A binder at this site on a response regulator transcription factor from an unclassified Sphingomonas faced a mixed chemical problem. The helical surface set leucine, isoleucine and alanine among acidic side chains and an arginine, so nonpolar atoms had to be covered right beside charges that are costly to take out of water. Computation, not experiment, underlies every structure and every effect on binding reported here.

Target: MAEFPERTVILIVEDEPFIRMAAVDLLAAEGRVILEAGNAEEALEVIAAEERIDLLFTDINMPGELDGLDLAGIAYRQQPDVKLIVTSGANKLADDEVPDHGLFISKPYSPHELTTLVAAKLGAPS

Starting nanobody, numbered sequentially along the chain: EVQLAESGGGLVEPGGSLRLSCAASGRIRFIVNMGWGRQAPGKQRELVATIKSSGSTDYVDSVKGRFTISRDNAKNTVYLQMNSLKPEDTAVYYCNALLVDLDMDLINSWGQGTQVTVSS

From the binder's CDR1, Phe30 lay against target Glu41 and Glu65, Val32 met target Glu41, Leu44 and Glu45, and Asn33 hydrogen-bonded to Glu45. Lys52 in CDR2 formed a salt bridge with that same glutamate. From CDR3, Leu98, Val100, Met104 and Leu106 covered the target around Leu44, Ala48 and Ile74, while Asp105 paired with target Arg77. Each trial edited the best binder so far, called the template.

Trial 1. Following Val100 to Ala, the target was predicted to be bound far worse than by the template. The valine had rested on target Ile74, and the variant could not be placed reliably. Removing two methyl groups probably left that nonpolar contact unfilled.

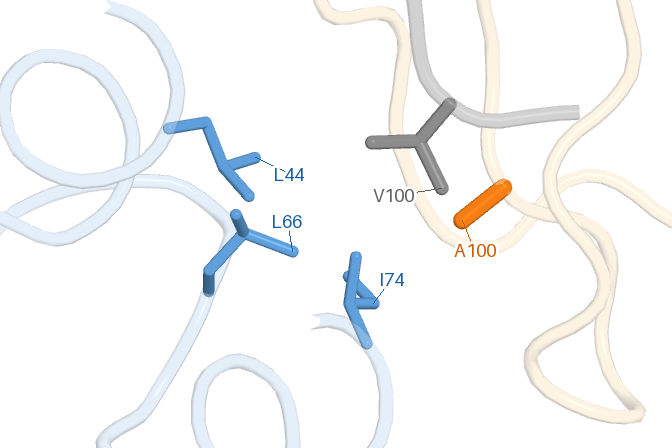
Val100 to Ala, with the old side chain gray, the new one orange, and target Leu44, Leu66 and Ile74 blue. Only one of the repeated predictions is pictured each time, with dashes for its possible hydrogen bonds; the text counts only contacts that most of the models share.

Trial 2. Leu98 to Phe with Val100 to Tyr made for a far worse predicted binder. Leu98 had touched target Glu45 and Ala48, and Val100 target Ile74, but no dependable binding mode emerged with the rings. Crowding was plausible, though neither edit could be blamed alone.

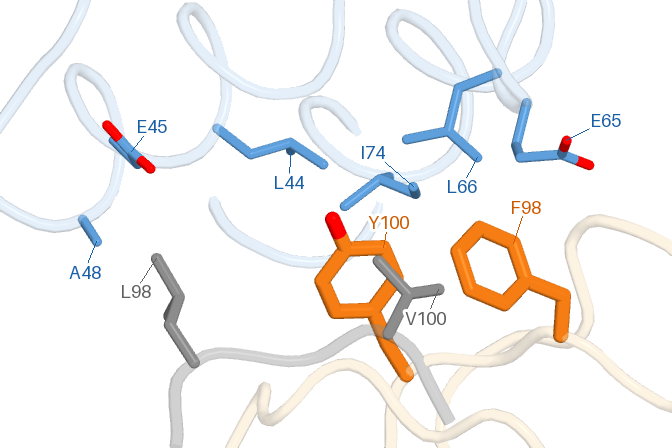
Leu98 to Phe and Val100 to Tyr, near target Leu44, Glu45, Ala48 and Ile74.

Trial 3. When Val32 to Gly was introduced, the computed verdict for binding was severe impairment. Glycine had no side chain to offer target Glu41, Leu44 and Glu45, and the binder's placement became uncertain. Lost packing and a more flexible CDR1 may both have contributed.

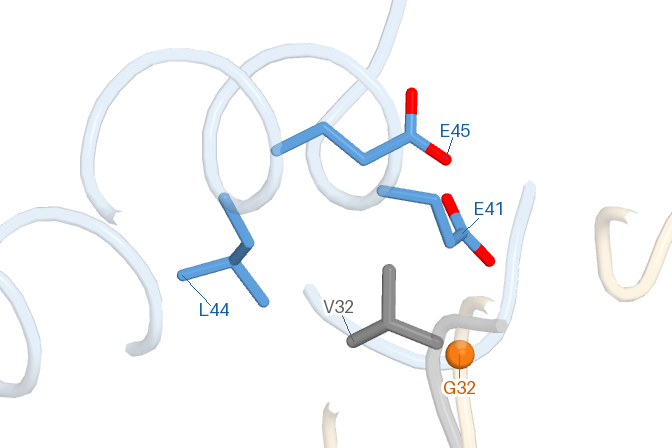
Val32 to Gly, overlaid on the template's pose, with target Glu41, Leu44 and Glu45.

Trial 4. Val100 to Gly with Leu106 to Ile produced much looser modelled binding than the template. Val100 had covered target Ile74, and Leu106 had met target Leu44, Ala48 and Gln78. The new complex was too uncertain to interpret, although trial 1 suggested that truncating the valine could have been enough.

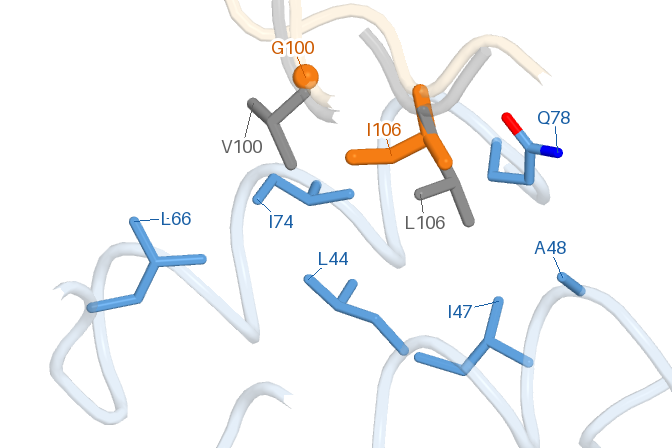
Val100 to Gly and Leu106 to Ile, overlaid on the template's pose, with target Leu44, Ala48, Ile74 and Gln78.

Trial 5. The Leu106 to Gln variant was expected to bind far less tightly than the template. Glutamine still reached target Leu44 and Gln78 but lost Ala48. A polar amide seemed a poor replacement for hydrocarbon on this largely nonpolar patch. The starting design remained the template.

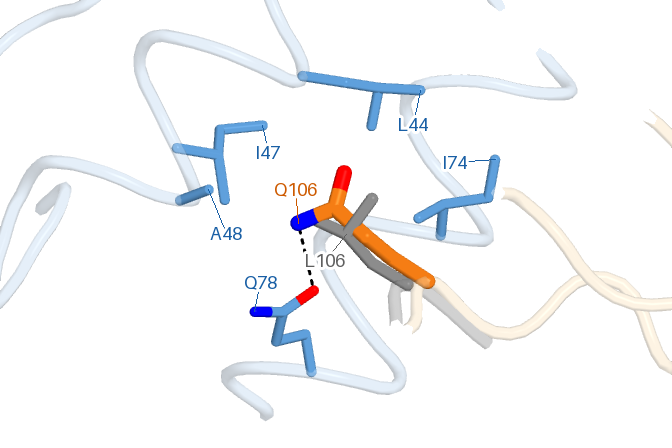
Leu106 to Gln, among target Leu44, Ile47, Ala48, Ile74 and Gln78.

Trial 6. With the template as baseline, Ser54 to Asp raised predicted affinity. Neither side chain at this CDR2 position made lasting contact with the target, although binder Phe30 gained packing against target Leu66. The effect may have been an indirect adjustment of the loops, since no contact of the aspartate explained it. The edit was carried forward.

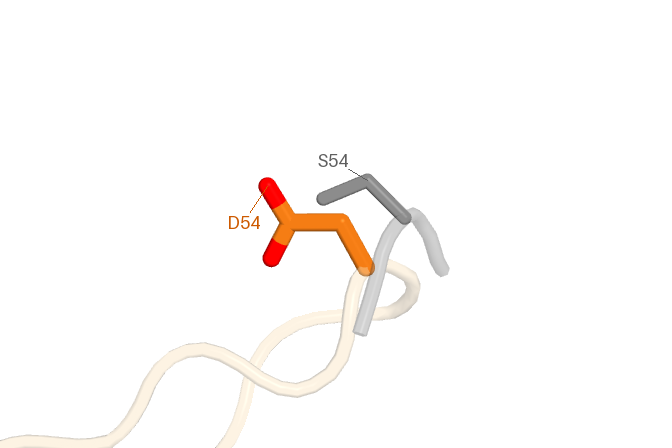
Ser54 to Asp, with no target residue near enough to draw.

Trial 7. Following Phe30 to His and Asp105 to Asn, the target was predicted to be bound better than by the template. Histidine stayed against target Glu41 and Glu65, gave up Leu66 and added a hydrogen bond to Glu41. Asn105 only grazed target Arg77, so that salt bridge was gone. A ring able to donate a hydrogen bond plausibly suited its acidic neighbours, but the edits were not tested separately. Both joined Asp54 in the template.

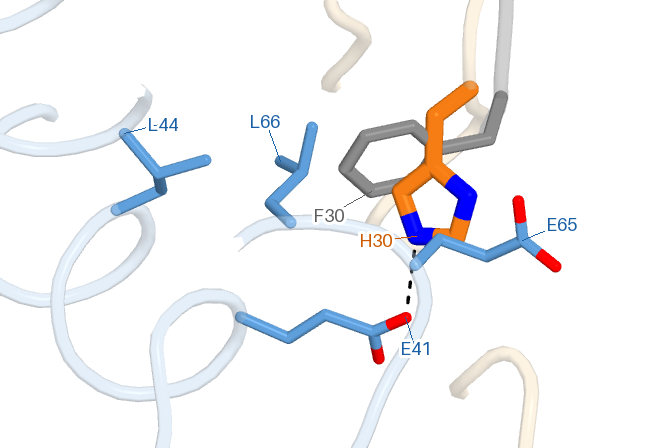
Phe30 to His, beside target Glu41, Leu44, Glu65 and Leu66.

Trial 8. Against the target, Leu106 to Trp made for a far worse modelled binder. In the current template the leucine nestled against target Leu44, Ile47 and Ala48, whereas tryptophan yielded no trustworthy arrangement. The indole was probably too large for the space.

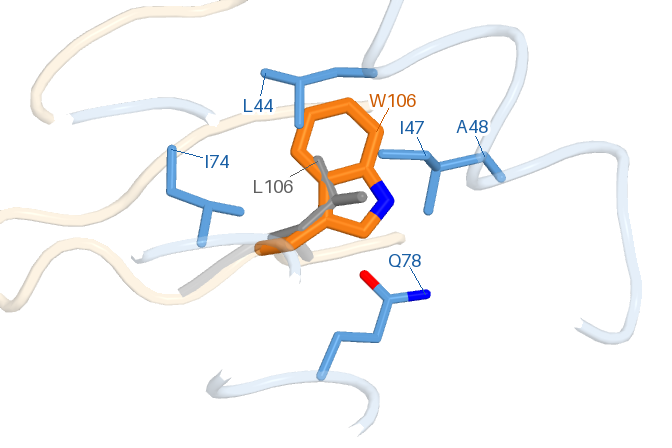
Leu106 to Trp, with target Leu44, Ile47, Ala48, Ile74 and Gln78.

Trial 9. When Leu102 to Ala was introduced, the computed verdict for binding was essentially no change. Neither residue at this CDR3 position engaged the target consistently, which likely made the shortening harmless. The template kept its leucine.

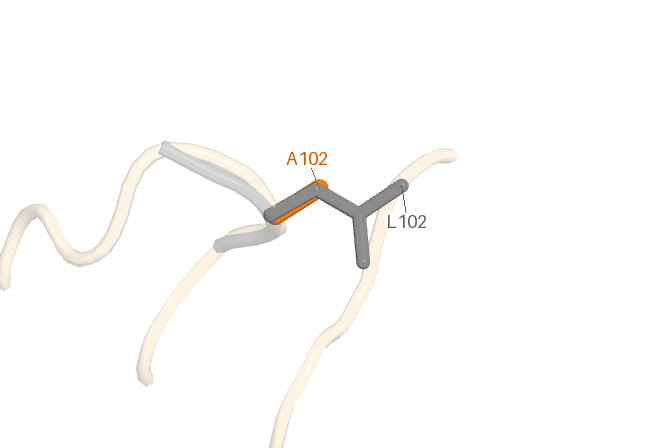
Leu102 to Ala, with no target residue within drawing range.

Trial 10. Ser53 to Tyr produced predicted binding roughly equivalent to the template's. This CDR2 serine had hydrogen-bonded to target Glu41, while tyrosine found no stable partner on the target. The bond therefore appeared dispensable, but the edit was not adopted.

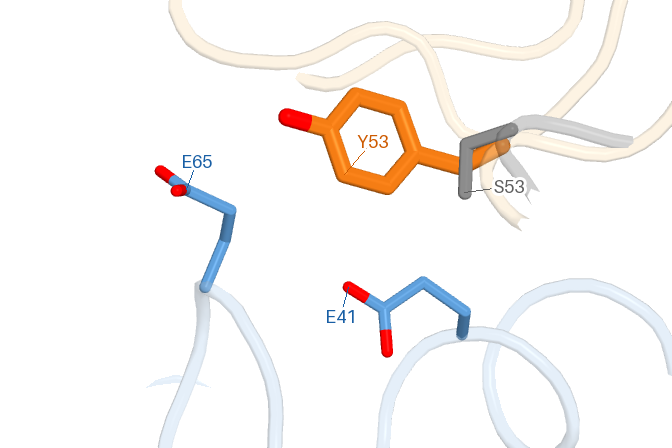
Ser53 to Tyr, near target Glu41 and Glu65.

Trial 11. The Asn33 to Asp variant was expected to bind about as well as the template. Aspartate still touched target Glu45, but the hydrogen bond gave way to neighbouring negative charges, and binder Val32 lost its packing against target Leu44 and Glu45. These contacts did not explain the neutral result. Asn33 stayed in the template.

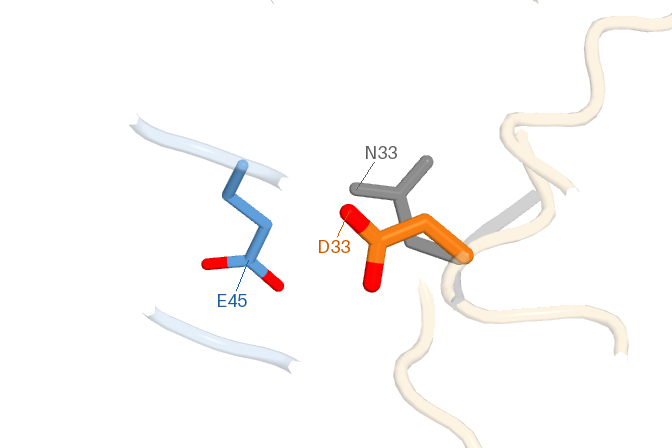
Asn33 to Asp, next to target Glu45.

Trial 12. Relative to the template, Asn33 to Arg with Leu98 to Arg sharply lowered predicted affinity. Both arginines formed salt bridges with target Glu45, and binder His30 reached target Leu66. However, binder Lys52 lost its own bridge and packing with Glu45, and binder Val32 lost target Leu44. The long cations seemed to compete for a carboxylate that already had a partner.

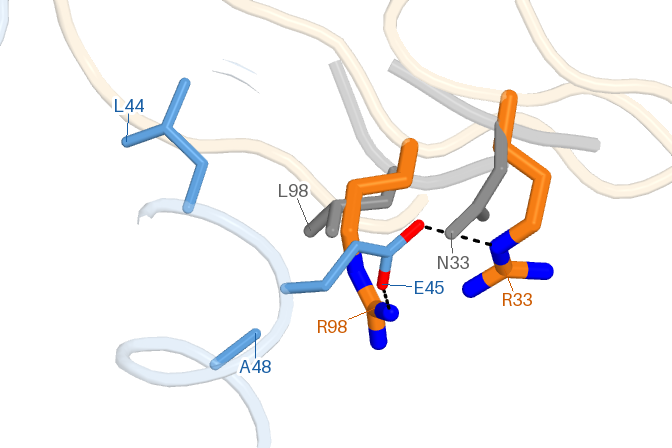
Asn33 to Arg and Leu98 to Arg, with target Leu44, Glu45 and Ala48.

Trial 13. Following Ser53 to His and Leu106 to Ile, the target was predicted to be bound worse than by the template. Histidine merely brushed target Glu41, without the serine's hydrogen bond. Isoleucine kept target Leu44 and Ala48 and traded Ile47 for Ile74 and Gln78, while binder His30 gained target Leu66. Because position 53 had tolerated tyrosine, the altered branching at 106 was the likelier cause, though it was not isolated.

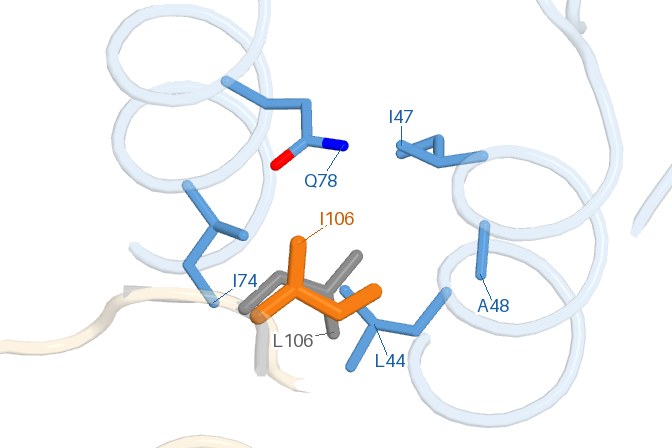
Leu106 to Ile, among target Leu44, Ile47, Ala48, Ile74 and Gln78.

Trial 14. Leu98 to Phe with Val100 to Tyr, now applied to the updated template, made for a far worse predicted binder. As in trial 2, aliphatic contacts with target Glu45, Ala48 and Ile74 gave way to an unreliable complex. The intervening edits had apparently made no room for this pair of rings.

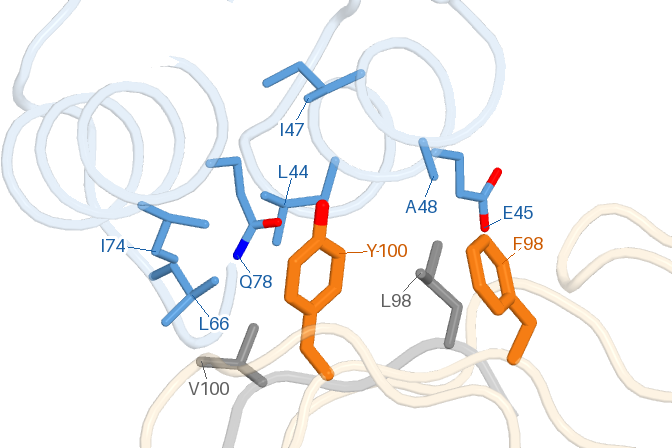
Leu98 to Phe and Val100 to Tyr, with target Glu45, Ile47, Ala48, Leu66 and Ile74.

Trial 15. When Asn105 to Leu was introduced, the computed verdict for binding was little or no change. Leucine lay against target Arg77, which asparagine had hardly reached. The added contact seemed to be worth little, and the template kept its asparagine.

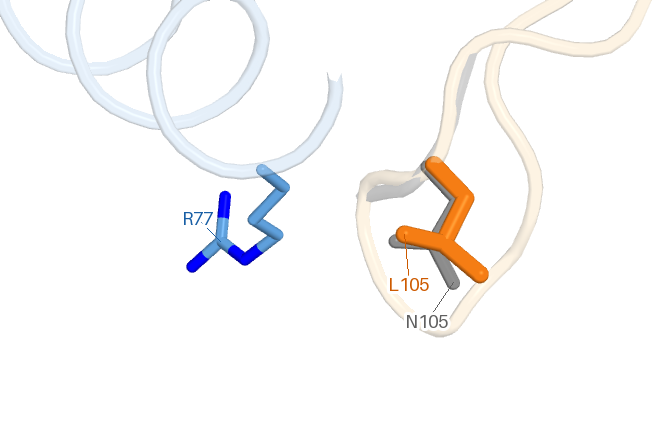
Asn105 to Leu, beside target Arg77.

Trial 16. Val32 to Phe produced far looser modelled binding than the template. The ring retained target Glu41 and Leu44 and exchanged Glu45 for Leu66. Binder His30 lost both its hydrogen bond and its packing with Glu41, and binder Lys52 no longer packed against Glu45. The extra bulk appeared to dislodge its neighbours.

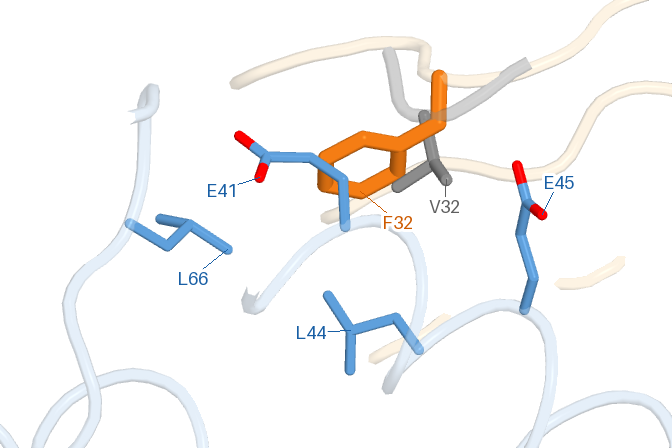
Val32 to Phe, with target Glu41, Leu44, Glu45 and Leu66.

Trial 17. The variant carrying Leu98 to Ile and Asp103 to Pro was expected to bind less tightly than the template. Isoleucine held target Ala48 but lost Glu45, while binder position 103 only skimmed target Arg77 before and after. Either the reduced packing or proline's constraint on the CDR3 backbone could have been responsible. Neither edit was kept.

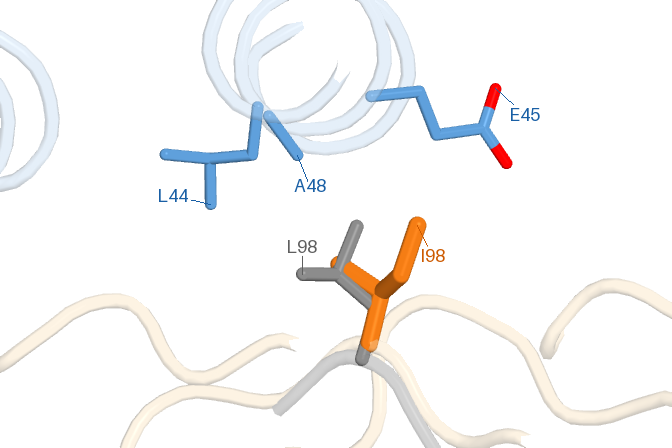
Leu98 to Ile, near target Leu44, Glu45 and Ala48.

The best design overall came from trial 7 and carried Phe30 to His, Ser54 to Asp and Asp105 to Asn. Its predicted binding was far better than that of the start, and its interface was modelled with confidence.

Final design: EVQLAESGGGLVEPGGSLRLSCAASGRIRHIVNMGWGRQAPGKQRELVATIKSDGSTDYVDSVKGRFTISRDNAKNTVYLQMNSLKPEDTAVYYCNALLVDLDMNLINSWGQGTQVTVSS

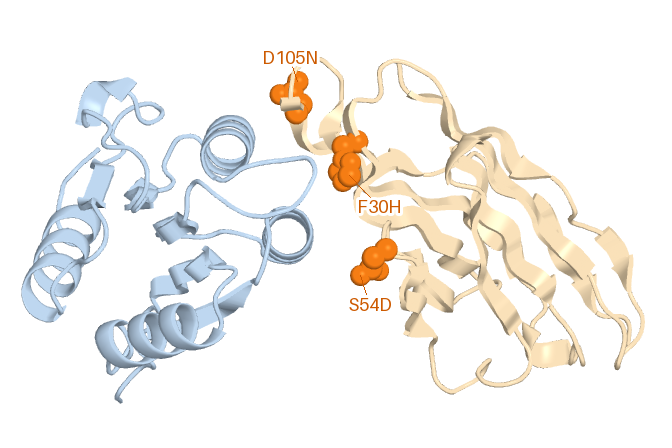
The whole final complex, with the target pale blue, the binder pale orange and the side chains that differ from the start as orange spheres.

Taken together, the predictions favored a core of closely fitted aliphatic side chains on the binder: Val32 against target Glu41, Leu44 and Glu45, Val100 against target Ile74, and Leu106 against target Leu44, Ile47 and Ala48. Leucine also seemed preferred at binder position 98, over target Glu45 and Ala48, although it was only ever changed alongside another residue. Binder Met104 covered target Asp70 and Ile74 but went untested.

Around that core, the favored binder offered His30 to target Glu41 and Lys52 to target Glu45, with Asp54 outside the direct interface. The histidine's benefit could not be separated from that of Asn105. Binder positions 33, 53, 102 and 105 each tolerated a substitution without gain. The predictions argued against shrinking Val32 or Val100, placing large rings at 32 or 106 or at 98 and 100 together, putting a polar amide at 106, and crowding target Glu45 with arginines.